# Editing a nanobody against a J domain-containing protein

The target is a J domain-containing protein from Gammaproteobacteria: MKISEISSLDDIQEYKKASNLRDDIQKLIFPLKTEASSDEELLSIVEFLKVKWLGFKEGPFVSRQAEFIYYLSQLEGKQRNRAIGITDEHYEDTTIARKWYKEVSQLVHPDKGGDATAFNVLRKLYEVMVDVKEDEDE

The starting nanobody, numbered sequentially along its chain, is: QVQLQESGGGLVQPGGSLRLSCAASGTSSKLGAMGWYRQAPGKERELVASIKRSDRTKYAESVEGRFTISRDNVKNTLYLQMNSLKPEDTAMYYCRDYVYDSWGQGTQVTVSS

All structures and binding effects here are computed estimates that still await experimental testing.

## 1. G32E/V99P

Is binding gained or reduced with G32E/V99P?

Prediction: Greatly reduced. In the starting design, G32 in CDR1 grazes target D88, while V99 in CDR3 rests against target D88 and Y91 and makes a backbone hydrogen bond to target N81.

The variant cannot be placed reliably on the target, so any explanation is an inference. Glutamate may repel target D88, and proline, which restricts the backbone and lacks an amide hydrogen, may distort CDR3. The starting design remains the incumbent.

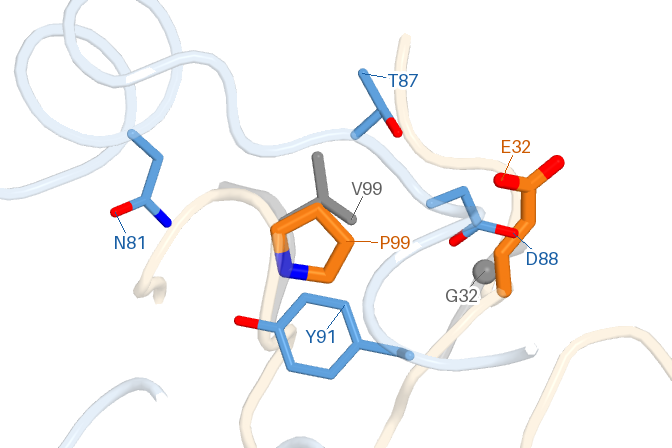
G32E/V99P laid onto the earlier pose near target N81, T87, D88 and Y91, with old side chains gray, new ones orange and target residues blue. In every panel, a dashed line is a polar contact in that particular model; the text goes by what most predictions agree on, which may be fewer bonds.

## 2. R53K/V99L

Would R53K/V99L disrupt binding to the target?

Prediction: No, it enhances modelled binding. In CDR2, K53 does what arginine did, forming a salt bridge with target D88 and meeting target E92 through packing and a backbone hydrogen bond. L99 keeps the backbone bond to target N81 but moves its packing from target D88 and Y91 to I86 and T87.

The longer leucine may find a better hydrophobic fit on this target loop, although neither edit is tested alone. Both are carried forward.

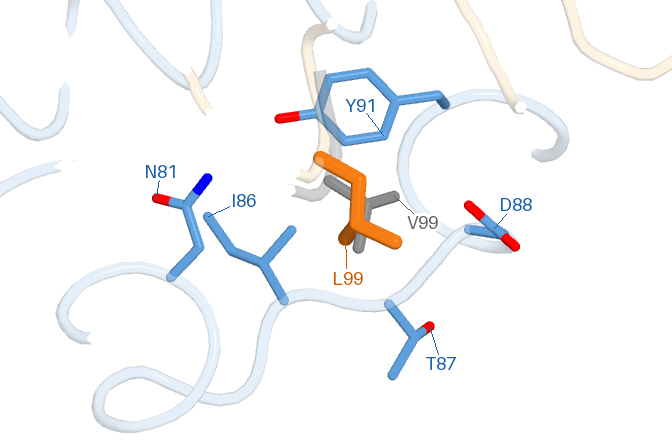
V99L beside target N81, I86, T87, D88 and Y91.

## 3. K52H/S54V

What is the expected effect of K52H/S54V on binding?

Prediction: It is expected to diminish binding sharply. Both CDR2 positions face target E92 in the incumbent: K52 lies against it, and S54 hydrogen-bonds to it through backbone and side chain.

No dependable pose emerges for the variant. Valine lacks serine's hydroxyl, and histidine is shorter than lysine and usually neutral, so either could be a poor partner for glutamate. The incumbent stays.

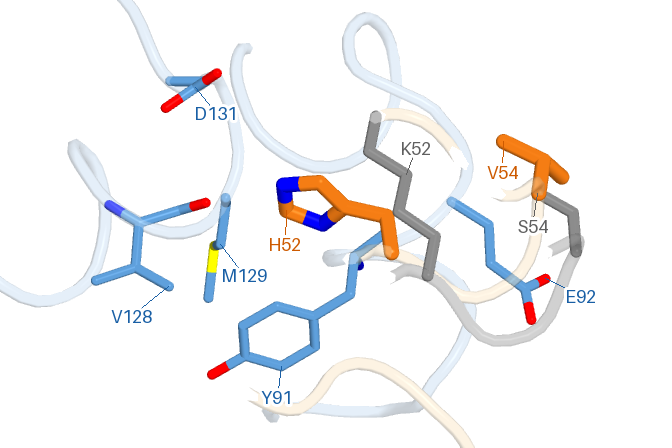
K52H/S54V with target Y91, E92, V128, M129 and D131.

## 4. S50R/Y100D

Would the S50R/Y100D variant bind more weakly than the incumbent, or more strongly?

Prediction: More strongly, most likely. S50 in CDR2 hardly reaches target V132, whereas R50 lies against target V128 and forms a salt bridge with target D131. In CDR3, D100 preserves tyrosine's packing and backbone-to-backbone hydrogen bond with target K78. Elsewhere, binder K52 gains hydrogen bonds to the target backbone at Y91 and M129, and binder K53 loses its packing against target D88.

Each edit puts a charge near an opposite one, so either may contribute. Both join the incumbent.

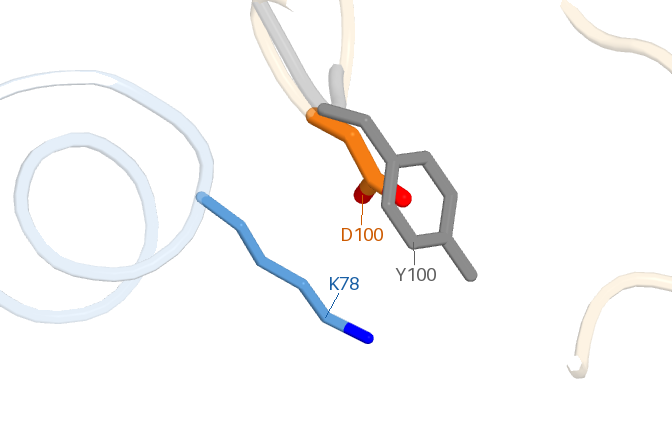
Y100D next to target K78.

## 5. S54N

Does S54N give better affinity than the incumbent has?

Prediction: No, computed affinity is about equal. Asparagine reproduces serine's backbone and side-chain hydrogen bonds to target E92, which suggests that either small polar residue can serve here. Binder D101 also picks up a hydrogen bond to the backbone of target G77, without evident benefit. S54 is retained.

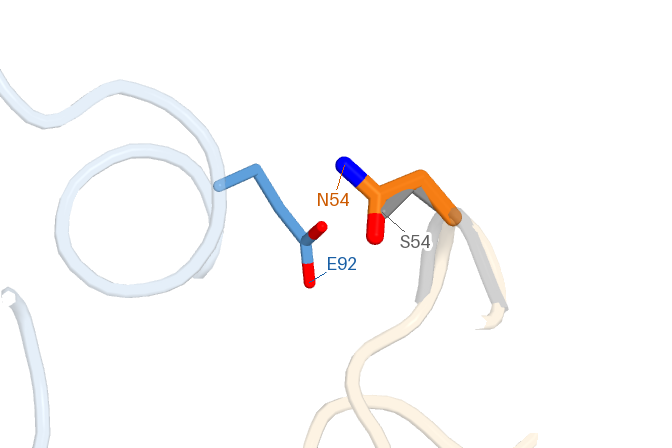
S54N next to target E92.

## 6. K52G/D101N

Should K52G/D101N be considered a downgrade from the incumbent?

Prediction: Yes, a large one. G52 gives up lysine's hydrogen bonds to the target backbone at Y91 and M129 and only brushes target E92. In CDR3, D101 packs against target G77 and pairs with target R80, but neutral N101 holds no lasting contact.

The binder also shifts. Its R50 loses the salt bridge to target D131, and new contacts, such as binder L47 against that same aspartate, apparently cannot compensate. Either edit could be responsible, and neither is kept.

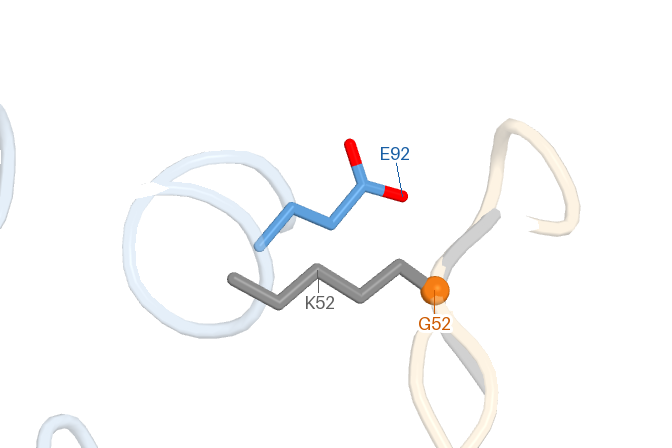
K52G near target E92, with the old binder laid onto the new pose.

## 7. K52R

Is binding gained or reduced with K52R?

Prediction: Gained. Lysine donates hydrogen bonds to the target backbone at Y91 and M129. Arginine bonds to it at Y91 and V128 and adds a salt bridge with target D131.

The charge is unchanged, so the benefit probably comes from the reach and shape of the guanidinium group, which can engage backbone carbonyls and a carboxylate together. R52 is carried forward.

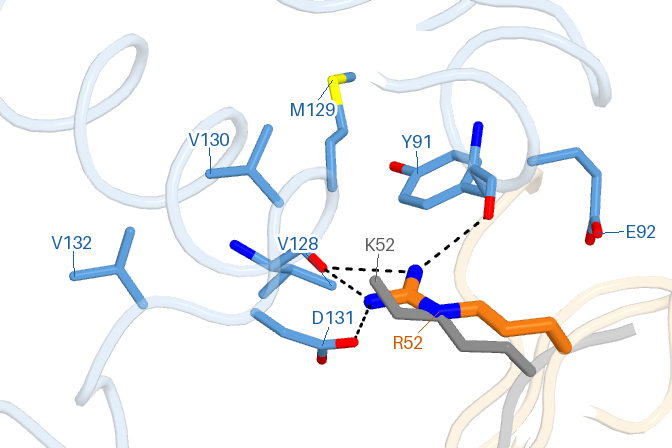
K52R among target Y91, E92 and V128 through V132.

## 8. S54K/L99S

Would S54K/L99S disrupt binding to the target?

Prediction: Yes, modelled binding suffers. K54 loses serine's hydrogen bonds to target E92, which binder R56 now engages. S99 keeps the backbone bond to target N81 but leaves target I86 and T87, instead touching target Y91 and hydrogen-bonding to target D88. Binder K53 loses its salt bridge to that aspartate.

The new polar contacts seem not to repay what is lost, though the cost cannot be divided between the edits. The incumbent stands.

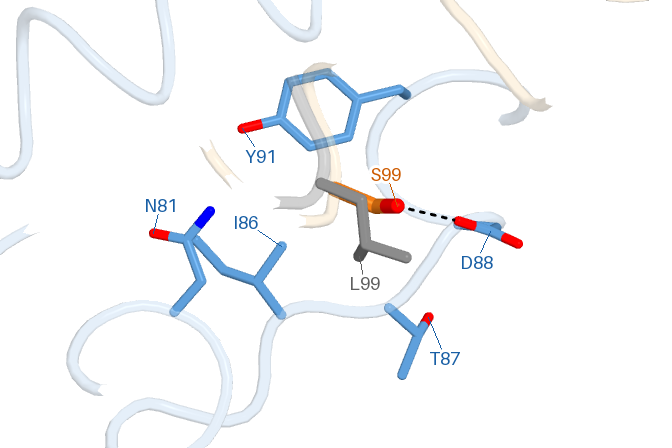
L99S beside target N81, I86, T87, D88 and Y91.

## 9. D101V

In short, what should D101V do to binding?

Prediction: It is expected to diminish binding greatly. Valine still sits against target G77 but cannot form aspartate's salt bridge with target R80. The rest of CDR3 changes too: Y98 loses its backbone hydrogen bond to target Y91, and D100 trades its backbone bond with target K78 for a salt bridge.

The pairing with target R80 may therefore help to seat the loop. D101 stays.

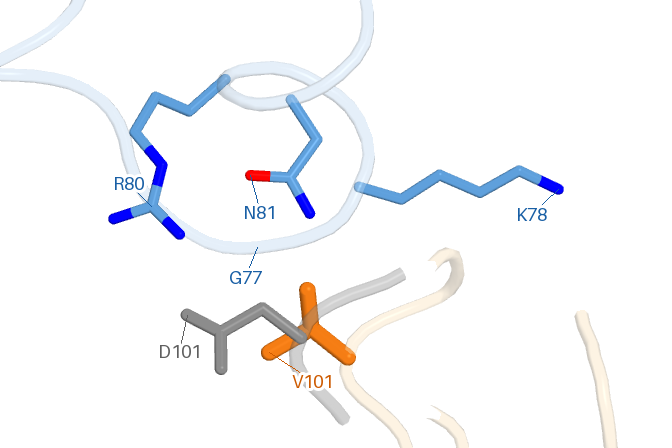
D101V with target G77, K78, R80 and N81.

## 10. K53R/Y98A

Would the K53R/Y98A variant be a weaker binder than the incumbent, or a stronger one?

Prediction: Much weaker, most likely. R53 makes the same contacts as lysine with target D88 and E92. In CDR3, Y98 spans target Y91 and V128, whereas A98 keeps only the contacts with Y91, losing the backbone hydrogen bond to target N81 as well. Binder R52 also lets go of the backbone of target V128.

Removing the aromatic ring seems the likelier cause, but this variant does not isolate it. Neither edit is adopted.

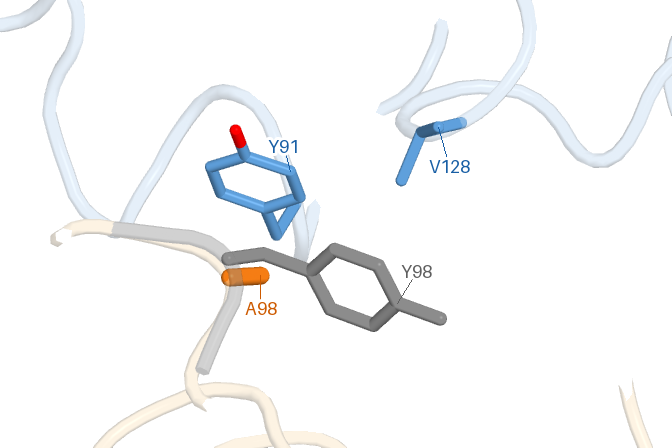
Y98A with target Y91 and V128.

## 11. R52F

Does R52F give this binder better affinity than the incumbent has?

Prediction: No, computed affinity is far poorer. Phenylalanine only skims target Y91, E92 and V128, and its ring can replace neither arginine's hydrogen bonds to the target backbone nor its salt bridge with target D131. Binder K58 gains a salt bridge to that aspartate, without rescuing the variant.

This site appears to need hydrogen-bond donors and positive charge more than bulk. R52 remains.

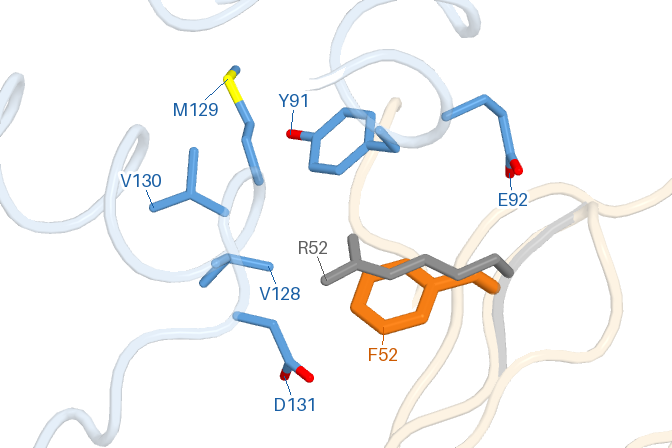
R52F among target Y91, E92 and V128 through D131.

## 12. D101S

Is the D101S variant a downgrade from the incumbent?

Prediction: Yes, a downgrade. Serine keeps the contact with target G77 but loses the salt bridge to target R80, and binder R52 loses its hydrogen bond to the backbone of target Y91.

The penalty is smaller than with valine, perhaps because a small polar residue disturbs the loop less. Both single edits point to the value of a negative charge here, and D101 is kept.

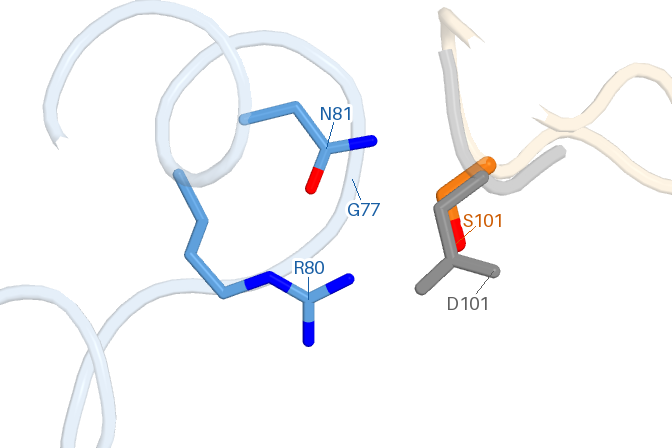
D101S with target G77, R80 and N81.

## 13. Y98F/D100S

Is binding gained or reduced with Y98F/D100S?

Prediction: Reduced, by a wide margin. F98 retains tyrosine's contacts with target N81, Y91 and V128, and S100 retains aspartate's with target K78, so the direct contacts do not explain the result. Nearby, binder R50 loses its packing and binder R52 its hydrogen bond at target V128, while R52 gains packing against target E92.

The tyrosine hydroxyl or the negative charge near target K78 may matter indirectly. The incumbent is unchanged.

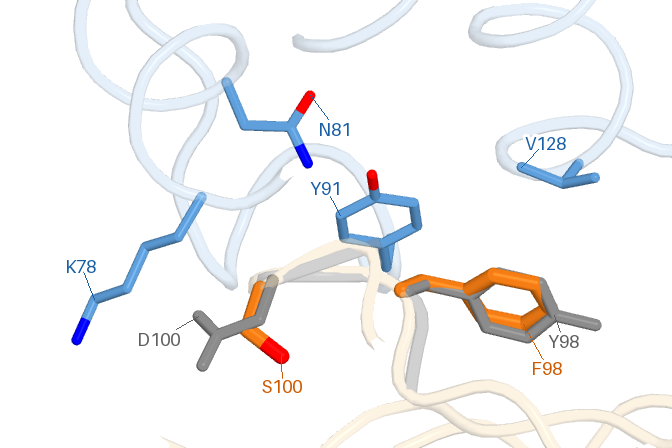
Y98F/D100S with target K78, N81, Y91 and V128.

## 14. S54F/L99Q

Would S54F/L99Q disrupt binding to the target?

Prediction: Yes, modelled binding is severely disrupted. F54 forfeits serine's hydrogen bonds to target E92 and finds no stable partner, while binder R56 takes up that glutamate. Q99 keeps the backbone bond to target N81 but leans on target D88 in place of I86 and T87.

As with S54K/L99S, a polar anchor and a hydrophobic contact disappear together, and either loss could account for the decline. Both edits are dropped.

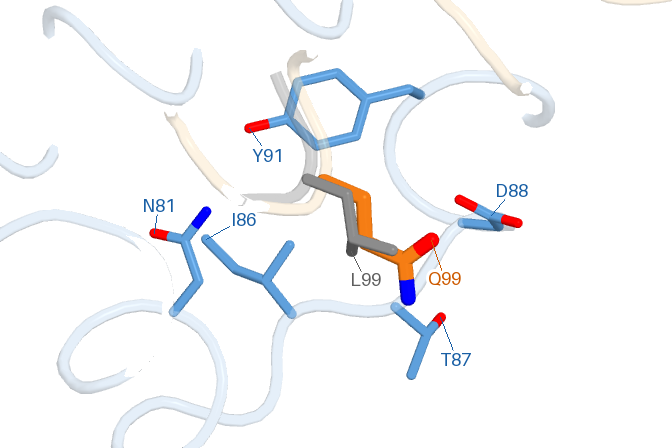
L99Q beside target N81, I86, T87, D88 and Y91.

## 15. A33T

What effect on binding is expected from A33T?

Prediction: It is expected to diminish binding. This CDR1 position rests against target Y91 as either alanine or threonine. With threonine, binder Y98 loses its backbone hydrogen bond to target Y91, although binder R52 gains a bond to the backbone of target M129.

The branched side chain may crowd a closely fitted spot. A33 is retained.

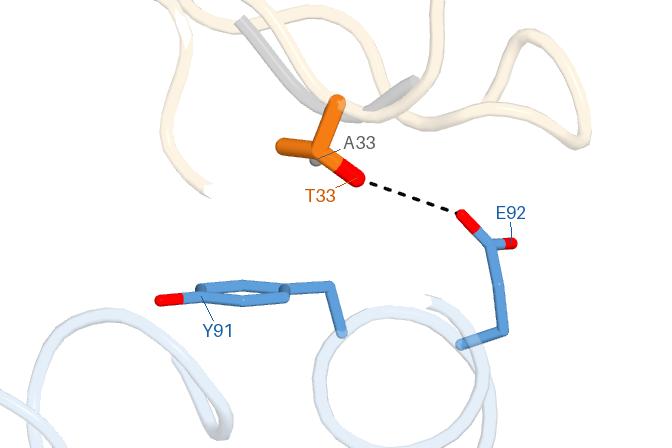
A33T near target Y91 and E92.

## The final design and what the target wants

The best design carries S50R/K52R/R53K/V99L/Y100D and is predicted to bind far better than the start, with a confidently modelled interface.

Its sequence is: QVQLQESGGGLVQPGGSLRLSCAASGTSSKLGAMGWYRQAPGKERELVARIRKSDRTKYAESVEGRFTISRDNVKNTLYLQMNSLKPEDTAMYYCRDYLDDSWGQGTQVTVSS

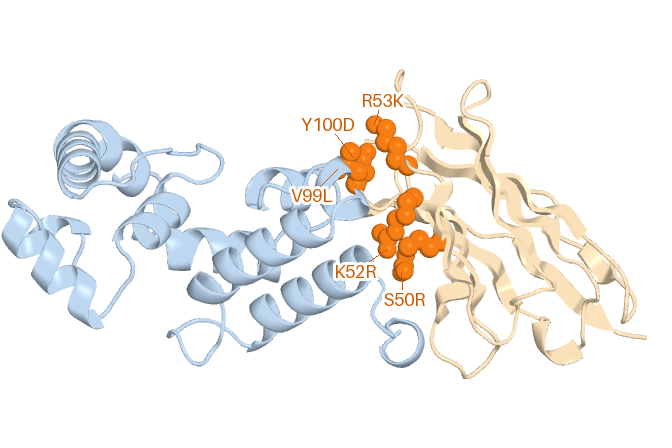
The final complex, with the target pale blue, the binder pale orange and side chains that differ from the start as orange spheres.

The predictions favor a positively charged CDR2 facing the target's acidic residues. Arginine at binder position 52 has the clearest support, linking the target backbone at Y91 and V128 with target D131. Binder R50 and K53 pair with target D131 and D88 respectively, although each arrives alongside another edit. Position 54 suits a small hydrogen-bonding residue, serine or asparagine, opposite target E92.

In CDR3, the predictions favor tyrosine at 98 across target Y91 and V128, leucine at 99 against target I86 and T87, and aspartates at 100 and 101 beside target K78 and R80. Of these, only D101 is supported by single edits. The loop's backbone bonds to target K78, N81 and Y91 also look worth preserving.

The predictions argue against removing the charge at binder position 52 or 101 and against enlarging A33 to threonine. Less certainly, because the evidence comes from paired edits, they disfavor hydrophobic or long side chains at 54, replacing Y98, and proline or polar residues at 99.